Client: A target proline lies in the middle of this site, on a hemerythrin-like domain-containing protein from Pseudoalteromonas. My starting design is a 94-residue minibinder.

Target: MSNLITVYFEADHKRLDSLYLAFKHSFKEGNIKQAKAYFIAYKEGIEKHIVWEESVLFPFFEQQTGMLHGPTRVMTMEHQQVYRLNDAILACLEQQESSAAFELELEELLAGHNHKEENILYPMIDNNSNESQKAKLLLDIASLTNKP

Starting binder: PKELFEFYQEVAKKAKEKSPEFGRLAPQIFGEYLAEMMMDPKIMNRPLKAEDLSLKTYLEYVERAREEARREGDKIKEKAAEFLLRELREAMRQ

Consultant: That is Pro71, which meets the binder's second helix. The binder's first helix and a loop also reach the target. Every structure and binding change here is a computed prediction, not an observation. Each mutant carries replacements in the binder and is compared with the working design, the best so far.

Client: What's the binding verdict on tyrosine in place of Leu34 with phenylalanine in place of Leu48?

Consultant: Unfavorable: much weaker predicted binding. Leu34, on the second helix, rests against target Pro71 and Met124. Leu48, in the loop, touches target Ile120 and His115, with a backbone hydrogen bond to the latter. The mutant has no reliable pose, perhaps because the rings are too bulky.

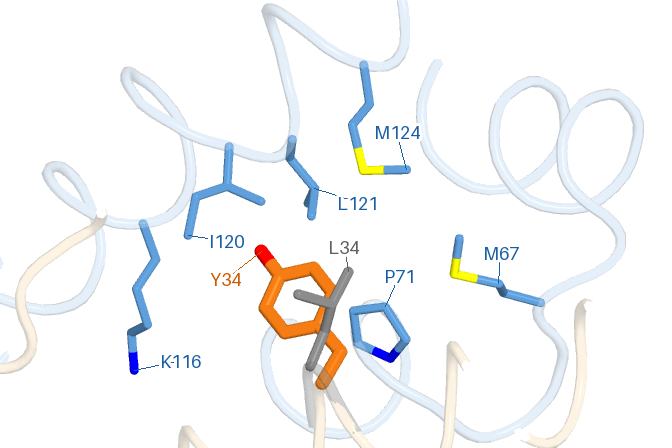
Tyrosine (orange) in place of Leu34 (gray), with target residues in blue, including Pro71 and Met124. Throughout, dashed lines are the polar contacts of just the one model drawn; some don't hold up in repeat predictions, and the text doesn't count them.

Client: Should I be worried or hopeful about methionine in place of Pro27 with tyrosine in place of Glu32?

Consultant: Worried: binding is predicted to worsen sharply. On the second helix, Pro27 only grazes target Thr65 and Met67, and Glu32 target His69. Such light contacts don't explain why the mutant cannot be placed convincingly.

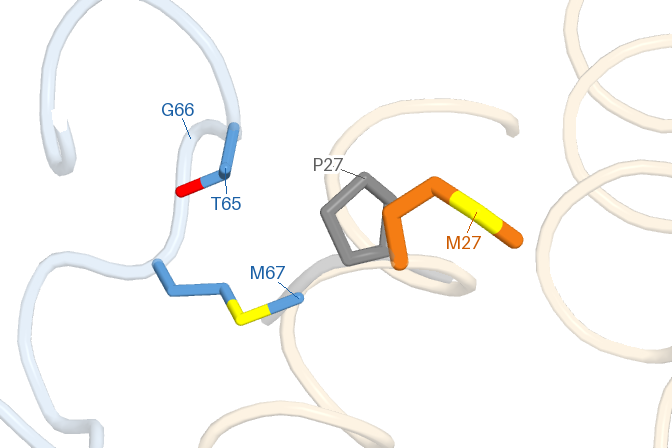
Methionine in place of Pro27, overlaid on the earlier pose beside target Thr65, Gly66 and Met67.

Client: What does leucine in place of both Pro27 and Phe30 do to affinity?

Consultant: It greatly reduces predicted affinity, leaving no dependable pose. Phe30, on the second helix, lies against target Met67. Aromatic rings suit methionine's sulfur, so leucine may be a poor substitute, though either replacement could be responsible.

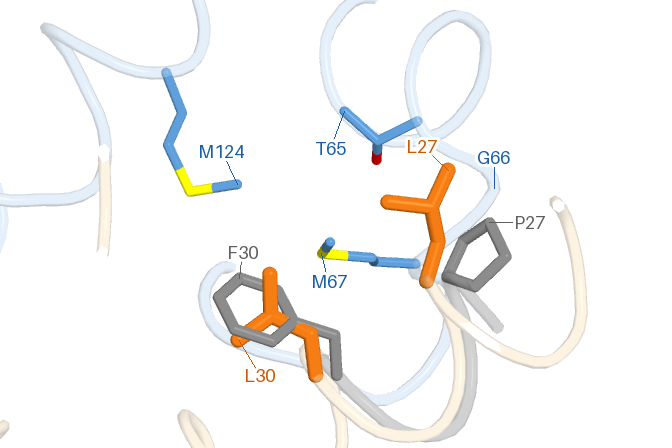
Leucines in place of Pro27 and Phe30, near target Met67 and Met124.

Client: What's the effect of asparagine in place of both Gln9 and Asp40?

Consultant: Positive, by prediction, and this becomes the working design. Gln9, on the first helix, brushes target Asn127, while Asn9 has no lasting contact. Position 40, on the second helix, has none either way. The contacts don't explain the gain.

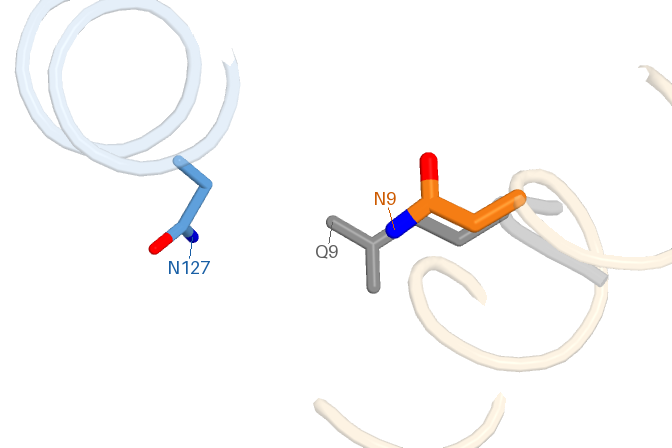
Asparagine in place of Gln9, with target Asn127.

Client: What's the verdict on alanine in place of Phe5 with glutamate in place of Ala35?

Consultant: Unfavorable: far weaker computed binding, without a trustworthy pose. Phe5, on the first helix, covers target Met124, and Ala35, on the second, sits against target Gly70. Losing a hydrophobic ring or pushing a charge toward the target's backbone could each hurt.

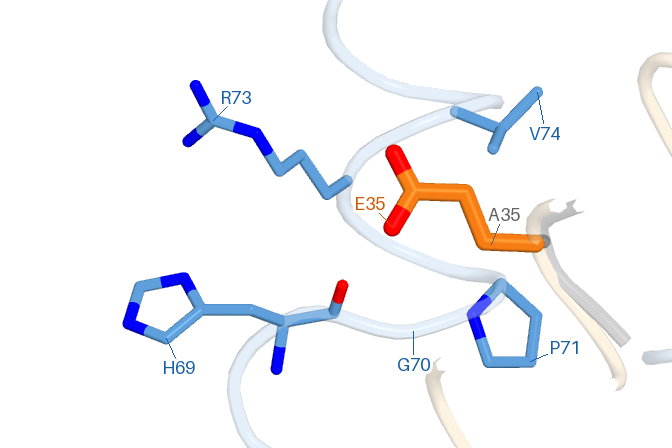
Glutamate in place of Ala35, near target Gly70, Arg73 and Val74.

Client: Should lysine in place of Tyr8 with aspartate in place of Phe30 worry or encourage me?

Consultant: Worry you: binding is expected to fall steeply. Tyr8, on the first helix, shares target Met67 with Phe30. No credible pose remains, plausibly because charged groups prefer water to a greasy methionine.

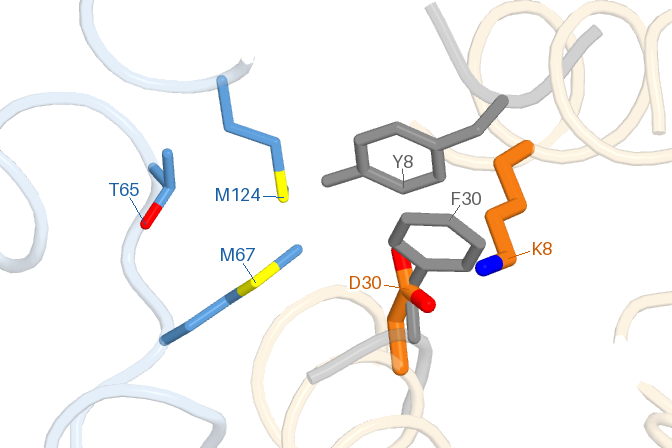
Lysine in place of Tyr8 and aspartate in place of Phe30, around target Met67.

Client: What does alanine in place of Phe30 alone do to affinity?

Consultant: It reduces modelled affinity severely, and the binder's placement becomes uncertain. This isolates Phe30, whose packing against target Met67 a methyl group probably cannot reproduce.

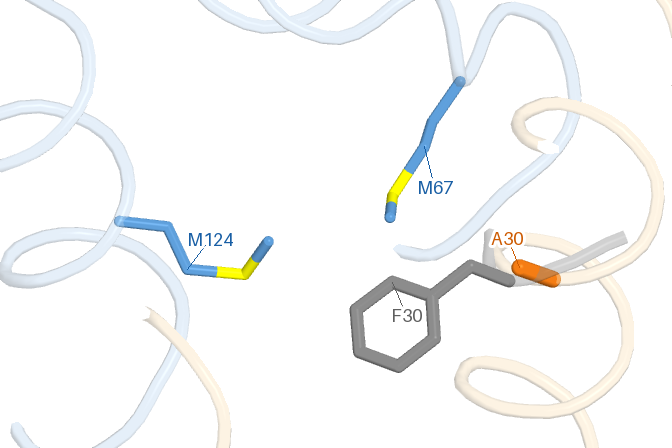
Alanine in place of Phe30, with target Met67 and Met124.

Client: Briefly, what's the effect of tryptophan in place of Tyr8 with tyrosine in place of Ala35?

Consultant: Negative: predicted binding weakens. Trp8 keeps target Met67, Tyr35 extends from target Gly70 to Arg73 and Val74, and binder Met39 gains target Met77. However, the binder's loop loses Pro47's contact with target His115, plus Leu48's hydrogen bond and its packing on target Ile120. The added bulk may tilt the loop away.

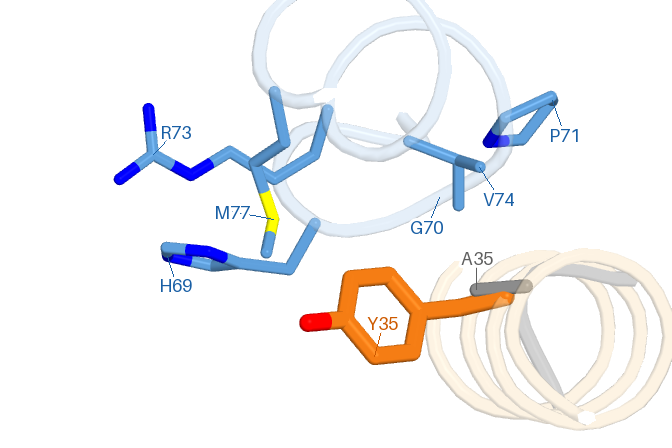
Tyrosine in place of Ala35, near target Gly70, Arg73 and Val74.

Client: What's the verdict on glutamine in place of Met38 with phenylalanine in place of Leu48?

Consultant: Unfavorable: much weaker expected binding, with no clear pose. In the working design, Met38 on the second helix nestles among target Pro71, Lys116 and Ile120, with a backbone hydrogen bond to Lys116. Glutamine may be too polar there, or Phe48 may disturb the loop's hold on target His115 and Ile120.

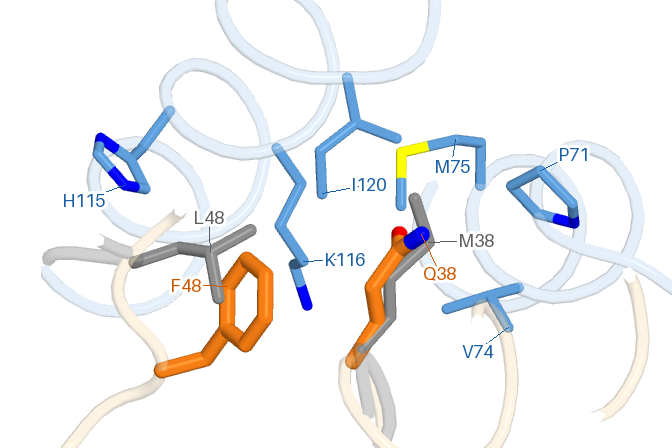
Glutamine in place of Met38 and phenylalanine in place of Leu48, with target Pro71, His115, Lys116 and Ile120.

Client: Is phenylalanine in place of Leu34 cause for hope or concern?

Consultant: Concern: binding is predicted to worsen greatly, and no pose is convincing. Both aromatic replacements here appear in poor mutants, suggesting that the space by target Pro71 and Met124 fits branched leucine better than a ring.

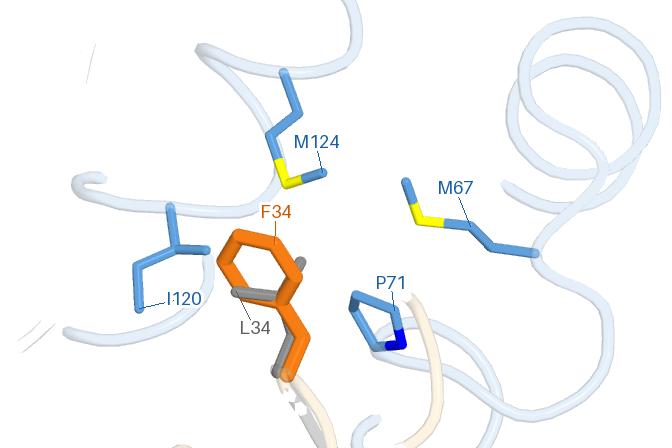
Phenylalanine in place of Leu34, near target Pro71 and Met124.

Client: What do tyrosine in place of Gly31 and phenylalanine in place of Pro47 do to affinity?

Consultant: They reduce computed affinity sharply, leaving the complex ill defined. Gly31, on the second helix, skims target Met67, Gly70 and Pro71, so a ring may not fit. Replacing Pro47, beside target His115, could also reshape the loop.

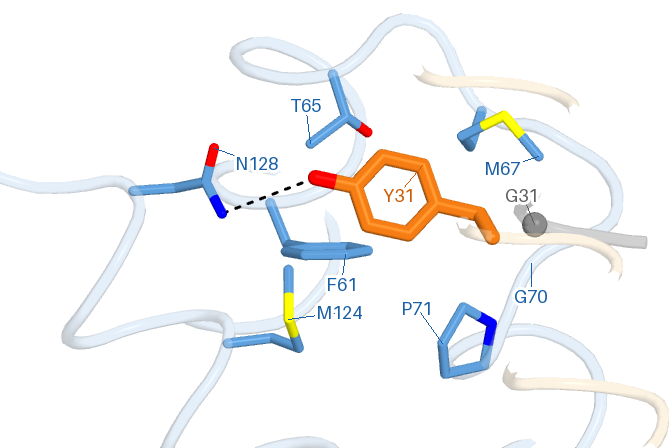
Tyrosine in place of Gly31, near target Met67, Gly70 and Pro71.

Client: What's the effect of arginine in place of Glu3?

Consultant: Positive, as modelled, so Arg3 joins the working design. Neither residue at this first-helix position holds a steady target contact, and binder Pro47 and Leu48 lose their packing on target His115 and Ile120, respectively. The charge reversal might matter, but the contacts offer no explanation.

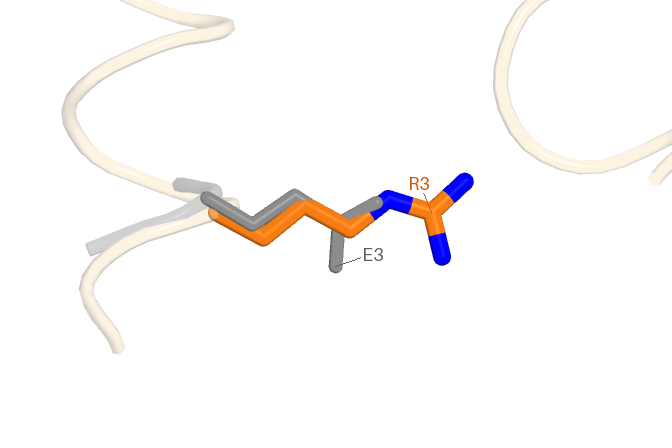
Arginine in place of Glu3, with no target residue near enough to draw.

Client: What's the verdict on phenylalanine in place of both Met38 and Ala80?

Consultant: Favorable: much stronger predicted binding, and both enter the working design. Phe38 keeps methionine's contacts with target Pro71, Val74, Lys116 and Ile120, including the backbone hydrogen bond, and adds target Met75. Its ring seems to fill that hydrophobic pocket better. Binder Pro27 also gains target Gly66. Position 80, on the fourth helix, has no steady target contact, but this mutant cannot separate the two replacements.

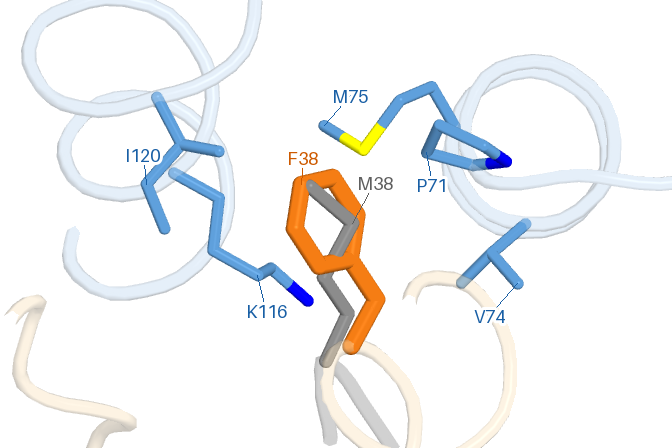
Phenylalanine in place of Met38, among target Pro71, Val74, Met75, Lys116 and Ile120.

Client: Should I be worried or hopeful about methionine back in place of Phe38?

Consultant: Worried: predicted binding drops steeply. The contact with target Met75 disappears while the others persist. Since Phe80 remains, this isolates a large contribution from Phe38.

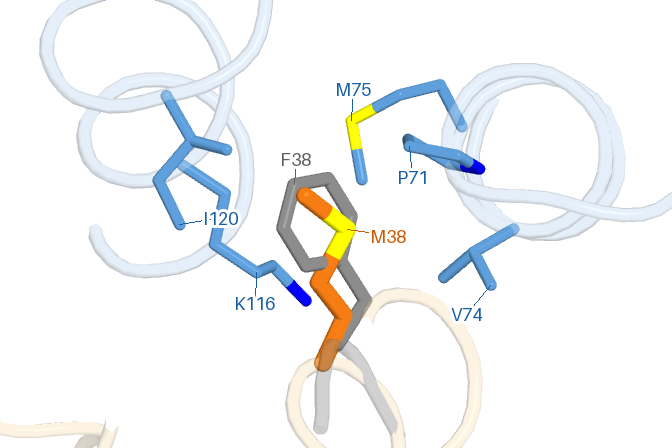
Methionine in place of Phe38, near target Val74, Met75 and Ile120.

Client: What does methionine in place of Phe38, now with alanine in place of Lys79, do to affinity?

Consultant: It greatly reduces expected affinity. Position 38 again loses target Met75. Position 79, on the fourth helix, has no lasting target contact before or after, and alanine there provides no rescue.

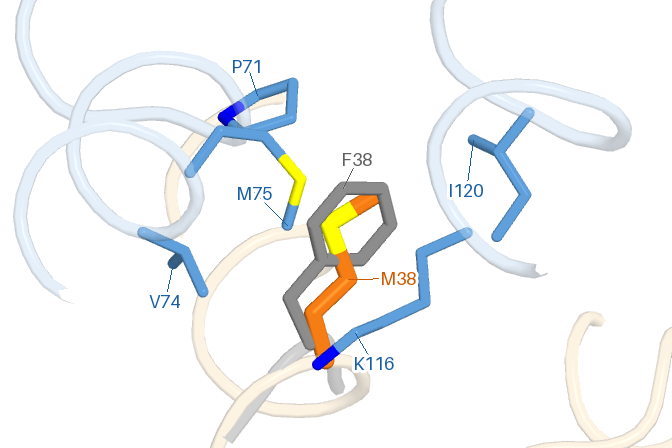
Methionine in place of Phe38, beside target Pro71, Met75 and Lys116.

Client: What's the effect of asparagine in place of Met39?

Consultant: Neutral, by prediction, so the working design keeps Met39. Both side chains touch target Val74 from the second helix, suggesting that this spot tolerates something shorter and polar.

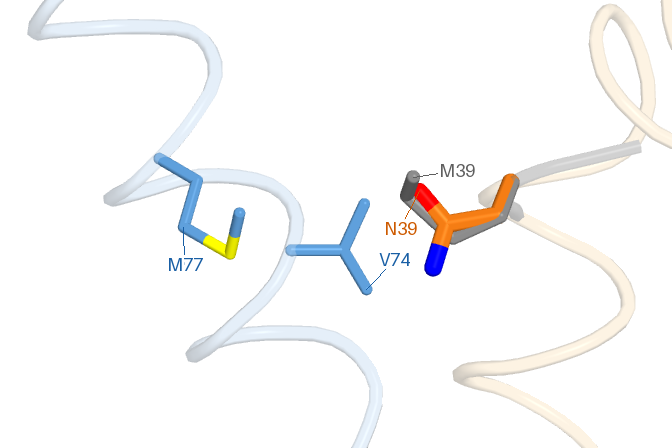
Asparagine in place of Met39, with target Val74 and Met77.

Client: What's the verdict on arginine in place of Lys16 with alanine in place of Phe30?

Consultant: Unfavorable: far weaker modelled binding, without a reliable pose. Lys16, on the first helix, has no steady target contact. Removing the ring beside target Met67 probably suffices, since Ala30 alone behaves likewise.

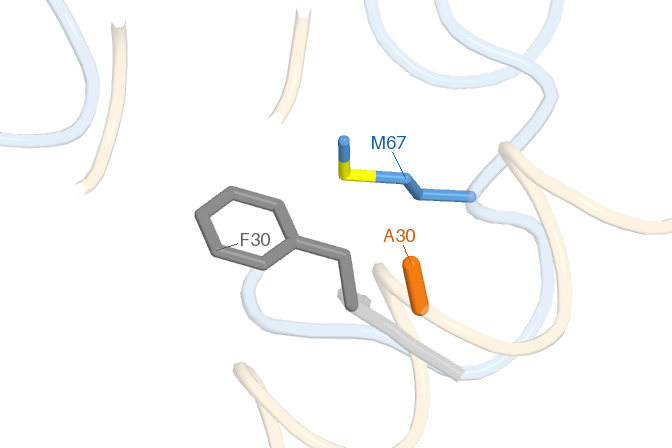
Alanine in place of Phe30, overlaid on the earlier pose beside target Met67.

Client: Should tryptophan in place of Phe38 worry or encourage me?

Consultant: Worry you: binding is predicted to worsen greatly. Trp38 touches the same target residues, and binder Pro47 regains target His115, but the backbone hydrogen bond to target Lys116 is lost. The larger ring may force the backbone out of position.

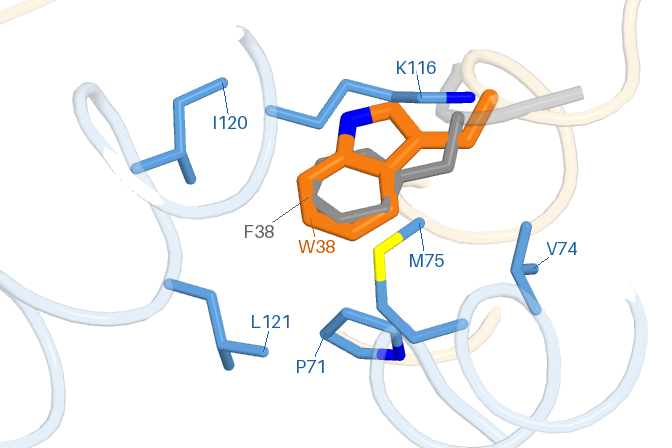
Tryptophan in place of Phe38, near target Met75, Lys116 and Leu121.

Client: Which design is best overall?

Consultant: The one carrying Arg3, Asn9, Phe38, Asn40 and Phe80, predicted to bind far better than the start, with a confidently modelled interface.

Final binder: PKRLFEFYNEVAKKAKEKSPEFGRLAPQIFGEYLAEMFMNPKIMNRPLKAEDLSLKTYLEYVERAREEARREGDKIKEKFAEFLLRELREAMRQ

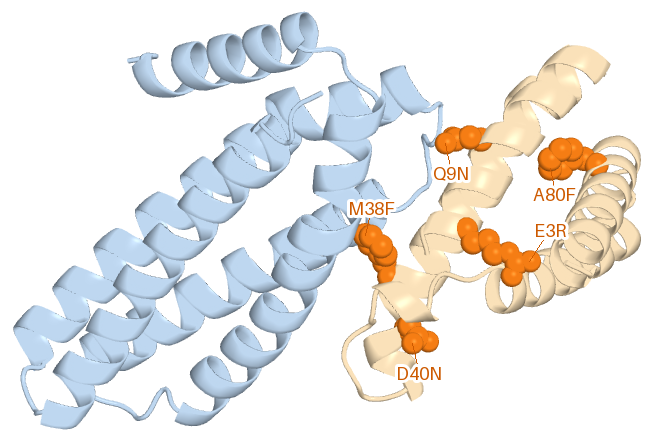
The final complex, with the target pale blue, the binder pale orange and the changed side chains as orange spheres.

Client: What does this target want from a binder?

Consultant: The predictions favor closely sized hydrophobic side chains. Binder position 38 prefers phenylalanine, which reaches target Met75, unlike methionine, and keeps the hydrogen bond to target Lys116, unlike tryptophan. They also favor Phe30 against target Met67, and Leu34 against target Pro71 and Met124.

Binder Phe5, Tyr8 and Leu48, and the small Gly31 and Ala35, look worth keeping, although that evidence comes from paired replacements. Binder Leu53 packs against target Ile120 but is untested, while position 39 tolerates asparagine. The predictions argue against charges facing target Met67, rings at binder position 34, and bulk that adds contacts at the expense of the backbone hydrogen bonds.